User: How does a binder grip a surface where aromatic rings, which favor burial, lie among acidic groups, which favor water? The target is a bacterial glutaredoxin, and the binder is an 80-residue minibinder.

Target: MTALHFYYREGCHLCDDMLMELDRLQAEWGFELIEIDIDRNPAIREKYQTRIPLLEDHQGRCLSEYFLDQVTLLRYLQGA

Starting binder: NRIKELVEELKEDLDEIYEEAVEIREEKGITAKDLNKALIKHLVEKIEEEGFSVDELHEIMYLLKPHFQRLVLEFLLSNQ

Folding the sequences together gives this model.
Amino acid sequence: MTALHFYYREGCHLCDDMLMELDRLQAEWGFELIEIDIDRNPAIREKYQTRIPLLEDHQGRCLSEYFLDQVTLLRYLQGA
Amino acid sequence: NRIKELVEELKEDLDEIYEEAVEIREEKGITAKDLNKALIKHLVEKIEEEGFSVDELHEIMYLLKPHFQRLVLEFLLSNQ
Repeated sequence: MTALHFYYREGCHLCDDMLMELDRLQAEWGFELIEIDIDRNPAIREKYQTRIPLLEDHQGRCLSEYFLDQVTLLRYLQGA
Repeated sequence: NRIKELVEELKEDLDEIYEEAVEIREEKGITAKDLNKALIKHLVEKIEEEGFSVDELHEIMYLLKPHFQRLVLEFLLSNQ
């Protein structure tokens, strides 16, 4: 089971869009999505506030930034 | 309006990057992932160069999303 980290903030339209797309893909591909509100932790906010929405793999590697790169995500999920 | 003017300028920039990627695709092995990263890099760099805030960067990116996604999709489909 692959767990992905989604960094977001409330009131962010780009974040809402990416999450909606991720929810649709999650139903088909069965990955786990851990949603992280960057504003709940000052250290996380400082590190990520200029990079959201951000989707990372479990090792912290960037899979998508700002707009969902669906091809990259699906290739990652297939194990390539 | 400064934001709207930049958005139109950036759409033209994205078109130019797309066209260059298409031209060199076979020689350099340009993938849709490469194009996605190049477009994002250009957008973020230019918006930051213009001195916009993070919130304004997100607004500008949101306005560009349909154009951005169309170019990436066209790049994928043209490789068939």

Model: It has to balance the demands of both. No binder here has been made or tested; structures and outcomes alike are computed. Each mutant builds on the running best, initially the starting binder, and all substitutions are in the binder.

User: L43 grazes target F67, and L57 rests against target Y66. Which binds more tightly, the L43M, L57M mutant or the running best?

Model: Neither; they are predicted to be about equivalent, so the start stays. Each methionine keeps its leucine's contact, suggesting that either nonpolar chain fits.

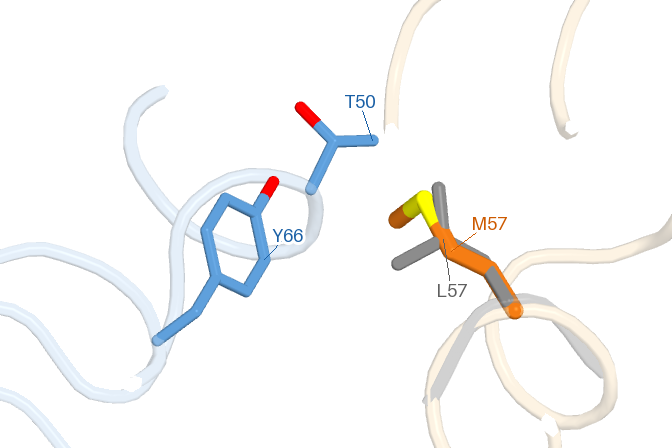
L57M beside target T50 and Y66, with the old side chain gray, the new one orange and target residues blue. Dashes in these pictures mark polar contacts in a single prediction; the text follows the consensus of the predictions, so the two can differ.

User: I40, in helix 2, lies against target Y66 and F67. Is binding better with I40E?

Model: No, it is predicted to be worse. E40 touches target Y66 and E65 but loses F67, while binder N36, L57 and L76 also lose contacts. Repulsion between the two glutamates probably contributes.

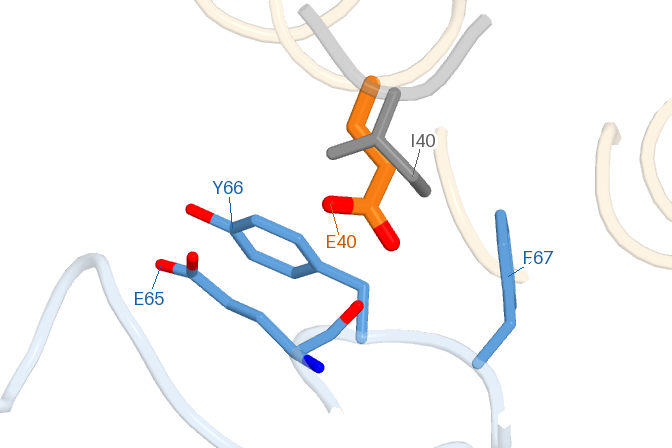
I40E beside target E65, Y66 and F67.

User: Binder F68, like I40, touches target F67. Rate I40A with F68L: helps, hurts or neutral?

Model: Hurts badly, by prediction, and no reliable complex emerges. Both side chains shrink, plausibly uncovering the target's rings, but their effects cannot be separated.

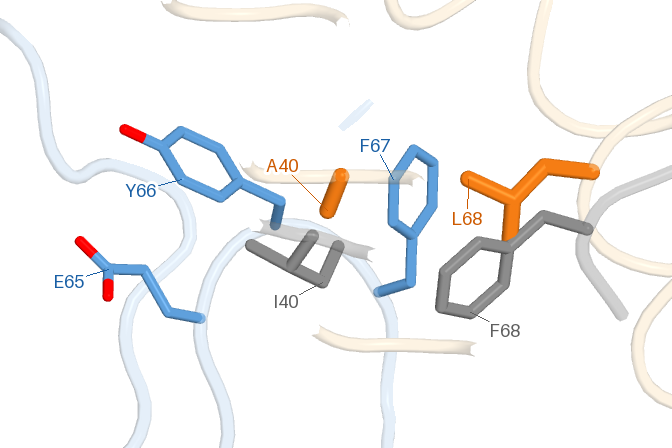
I40A and F68L beside target E65, Y66 and F67.

User: N36, in helix 2, meets target D69. If the running best acquires N36L, which way does binding move?

Model: Sharply downward in the prediction, with the binder's placement uncertain. Leucine may put an unwelcome nonpolar group against that carboxylate.

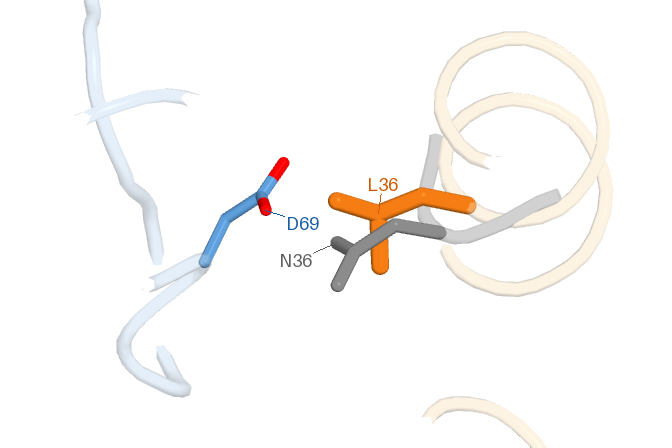
N36L overlaid on the earlier pose, near target D69.

User: What is the expected outcome of I40R, replacing the isoleucine on target Y66 and F67?

Model: Greatly diminished binding is expected. There is no dependable pose to inspect, but a long, charged chain probably suits this aromatic patch poorly.

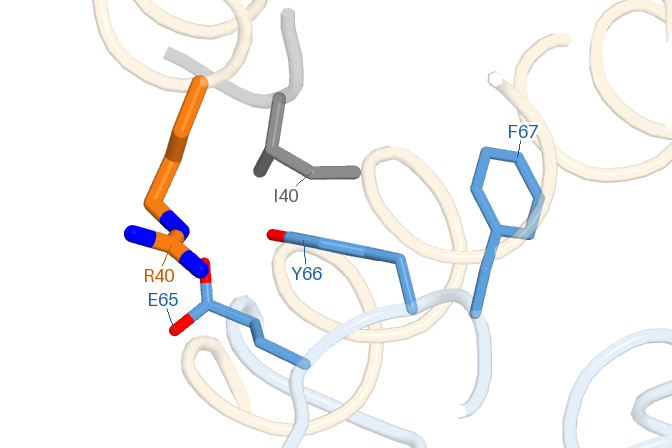
I40R overlaid on the earlier pose, near target E65, Y66 and F67.

User: K65, in helix 3, forms salt bridges with target D17 and E21 and touches target F67. Which binds more tightly, K65V or the running best?

Model: The running best, by a wide predicted margin. The mutant has no convincing placement. Valine presumably lacks both the charge for the acids and the reach for the ring.

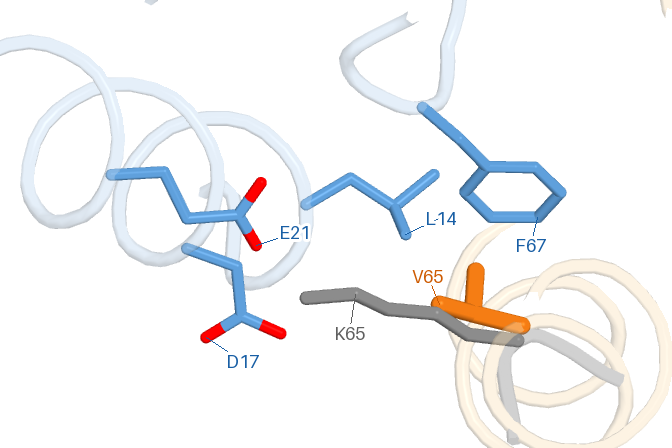
K65V overlaid on the earlier pose, near target D17, E21 and F67.

User: M61, in helix 3, sits against target Y66 and F67. Does M61R improve binding?

Model: No, modelled binding is far worse, and the geometry is unresolved. Burying a charge where methionine sits is probably costly.

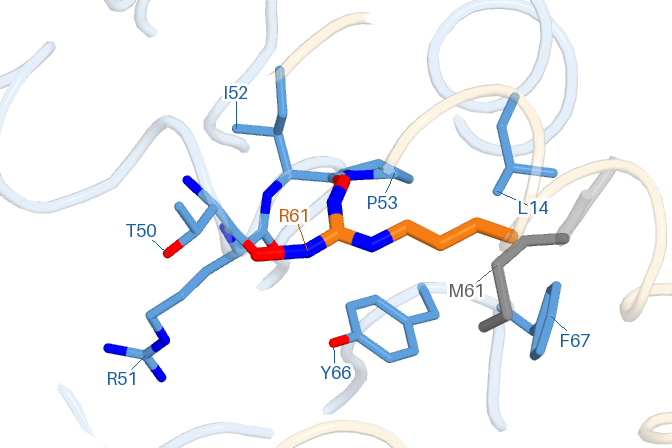
M61R amid target L14, I52, Y66 and F67.

User: H58, in helix 3, touches target I52 and hydrogen-bonds to its backbone. How does H58Q rate?

Model: It helps predicted binding and becomes the running best. Q58 keeps the hydrogen bond, although its packing against target I52 fades, as does that of binder L57 against target Y66. A flexible amide may make the bond more comfortably, but the contacts alone don't explain the gain.

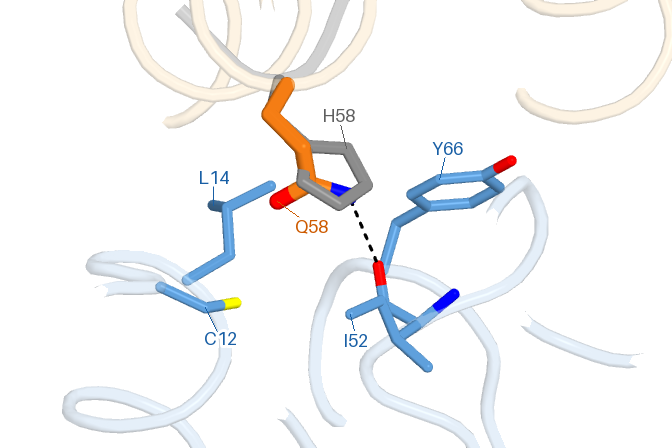
H58Q beside target C12, L14, I52 and Y66.

User: Suppose this running best acquires M61A, shortening the side chain on target Y66 and F67. Where does binding go?

Model: Steeply downward, as computed, with no trustworthy pose. Alanine adds no charge, so the likely cost is lost nonpolar packing.

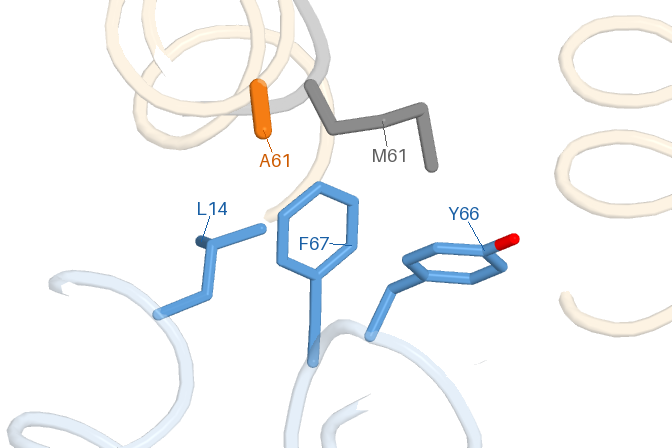
M61A overlaid on the earlier pose, near target L14, Y66 and F67.

User: K65 pairs with target D17 and E21, and both it and binder F68 touch target F67. What is expected from K65Y with F68I?

Model: Much weaker predicted binding, without a well-defined complex. Losing the salt bridges is a plausible cause, as with K65V, though F68I may contribute.

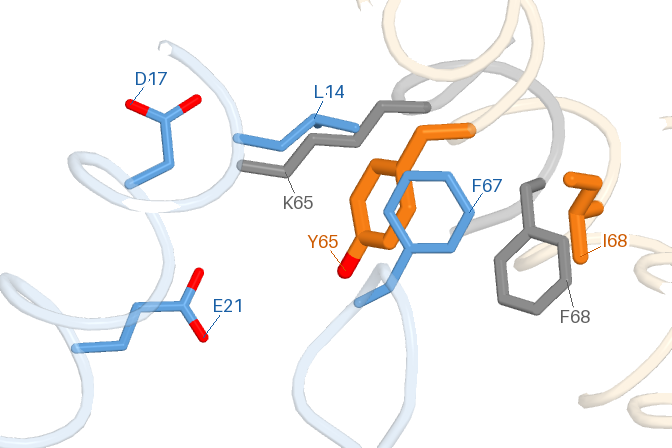
K65Y and F68I beside target D17, E21 and F67.

User: M61F swaps the methionine on target Y66 and F67 for a ring. Which binds more tightly, mutant or running best?

Model: The running best is predicted to, by far. Yet F61 keeps both contacts and adds target L14, so lost contacts are no explanation. Perhaps a rigid ring fits poorly where methionine can bend.

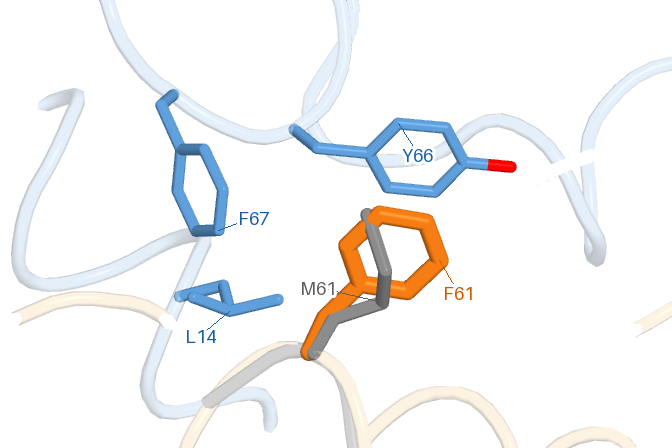
M61F beside target L14, Y66 and F67.

User: Does I40L, reshaping the side chain on target Y66 and F67, give better binding?

Model: No, it is predicted to be about the same, so I40 stays. L40 covers both rings; binder K65 gains packing with target D17, while binder K33 loses target T72. Nonpolar bulk seems to matter more than branching.

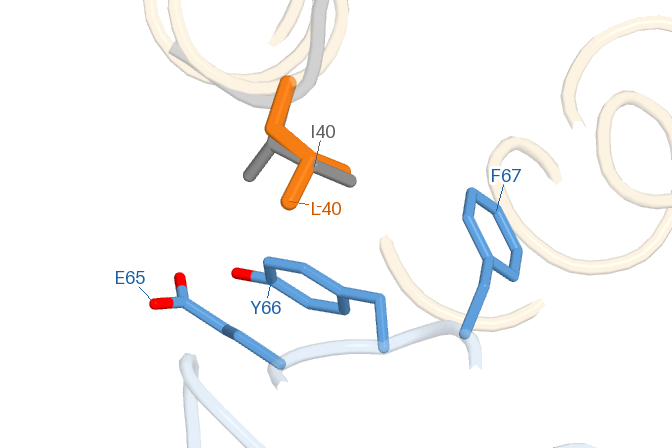
I40L beside target E65, Y66 and F67.

User: K33, in helix 2, touches target T72, while M61 meets target Y66 and F67. Does K33N with M61S help, hurt or do nothing?

Model: It hurts predicted binding severely, leaving no credible pose. Given M61A, the small serine is the likelier cause, but neither substitution is isolated.

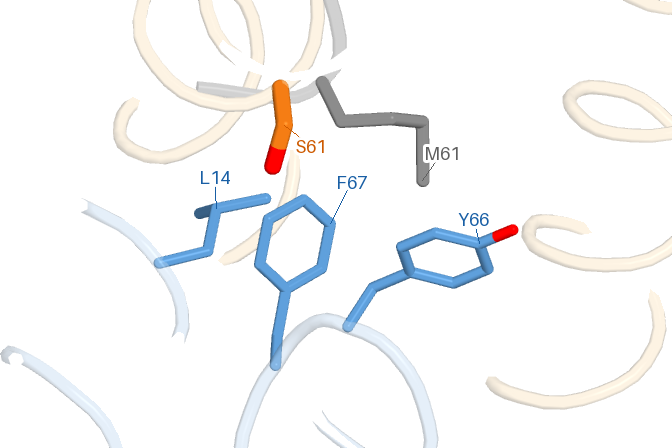
M61S overlaid on the earlier pose, near target L14, Y66 and F67.

User: In helix 3, E59 has no lasting target contact, and F68 leans on target F67. Which way would E59D with F68M move binding?

Model: Downward, the prediction says. M68 still reaches target F67, and binder K65 gains target L14. Ring-to-ring packing may be preferable, though aspartate could also weaken the helix.

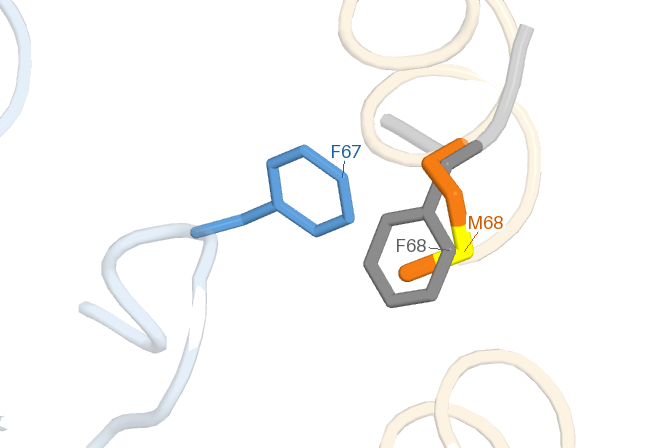
F68M beside target F67.

User: What should be expected from K33S, trimming the lysine that touches target T72?

Model: Improved binding is predicted, and K33S joins H58Q in the running best. S33 hydrogen-bonds to target T72. A short hydroxyl side chain probably partners threonine better than a long, mobile lysine.

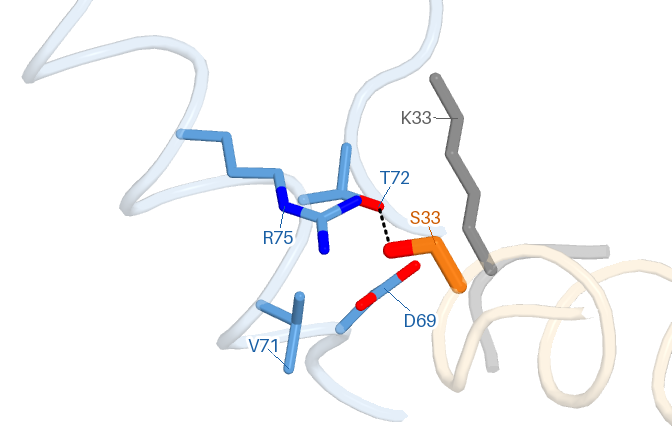
K33S beside target D69, V71, T72 and R75.

User: I40 and M61 both cover target Y66 and F67. Which binds more tightly, the I40L, M61S mutant or the running best?

Model: The running best, by a large computed margin; the mutant cannot be placed reliably. Since I40L alone looks neutral, lost packing from M61S is the probable cause.

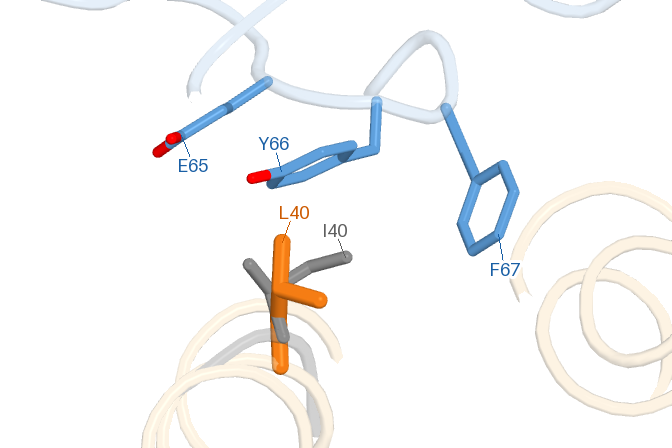
I40L overlaid on the earlier pose, near target E65, Y66 and F67.

User: K37, in helix 2, only brushes target T72. Is binding better with K37M?

Model: No, predicted binding is about the same, and K37 stays. M37 makes no persistent target contact, suggesting a peripheral position.

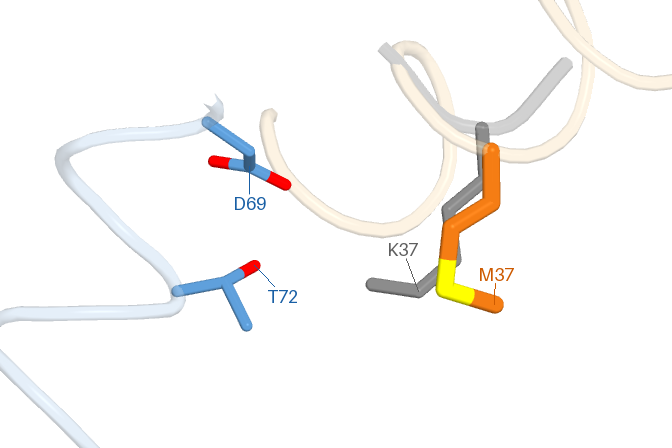
K37M near target D69 and T72.

User: Rate I40K, which replaces the isoleucine against target Y66 and F67.

Model: It hurts greatly in the prediction, with no settled pose. As with arginine, the nearby target E65 apparently cannot compensate for a charge on the aromatic patch.

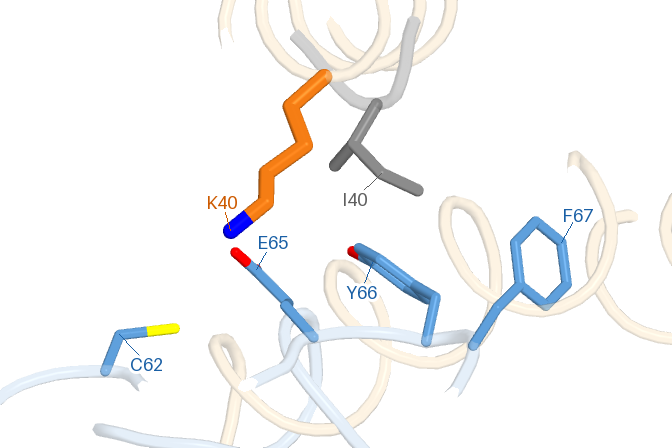
I40K overlaid on the earlier pose, near target E65, Y66 and F67.

User: A32, in helix 2, has no stable target contact, and L57, in helix 3, now only skims target T50 and Y66. Where would A32S with L57M take binding?

Model: Upward, by prediction, and both are kept. M57 settles against target T50 and Y66, S32 grazes target V71, and binder I40 gains target E65. Methionine's reach may help, but L57M with L43M looks neutral in the starting binder, and neither substitution here can take sole credit.

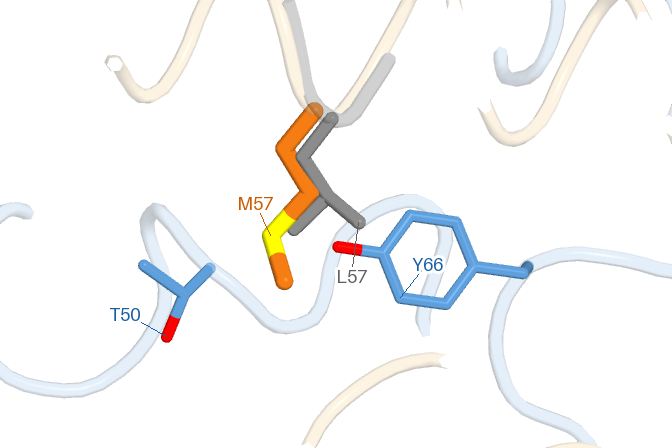
L57M beside target T50 and Y66.

User: Which design is best overall, and what does this target want?

Model: The best carries A32S, K33S, L57M and H58Q. It is predicted to bind far better than the start, with a confidently modelled interface.

Final binder: NRIKELVEELKEDLDEIYEEAVEIREEKGITSSDLNKALIKHLVEKIEEEGFSVDEMQEIMYLLKPHFQRLVLEFLLSNQ

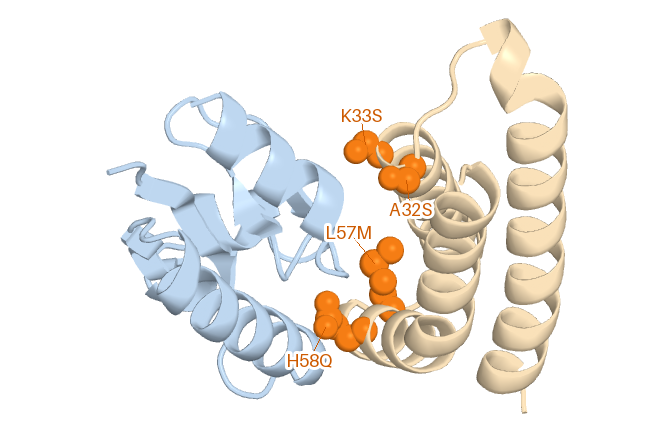
The final complex, with the target pale blue, the binder pale orange and side chains that differ from the start as orange spheres.

The predictions favor a nonpolar cover over target Y66 and F67: isoleucine or leucine at binder position 40, methionine at 61 and probably phenylalanine at 68, although that position only changes alongside others. Binder M57, favored together with S32, extends this cover to target T50. Binder V44, V54, Y62 and L76 add contacts whose importance is untested.

Around that core, they favor matched polar partners: serine at 33 for target T72, asparagine at 36 beside target D69, glutamine at 58 for the backbone of target I52, and lysine at 65 to pair with target D17 while lying against target F67. They disfavor either charge at 40, a small, charged or aromatic replacement at 61, leucine at 36, and giving up the lysine at 65.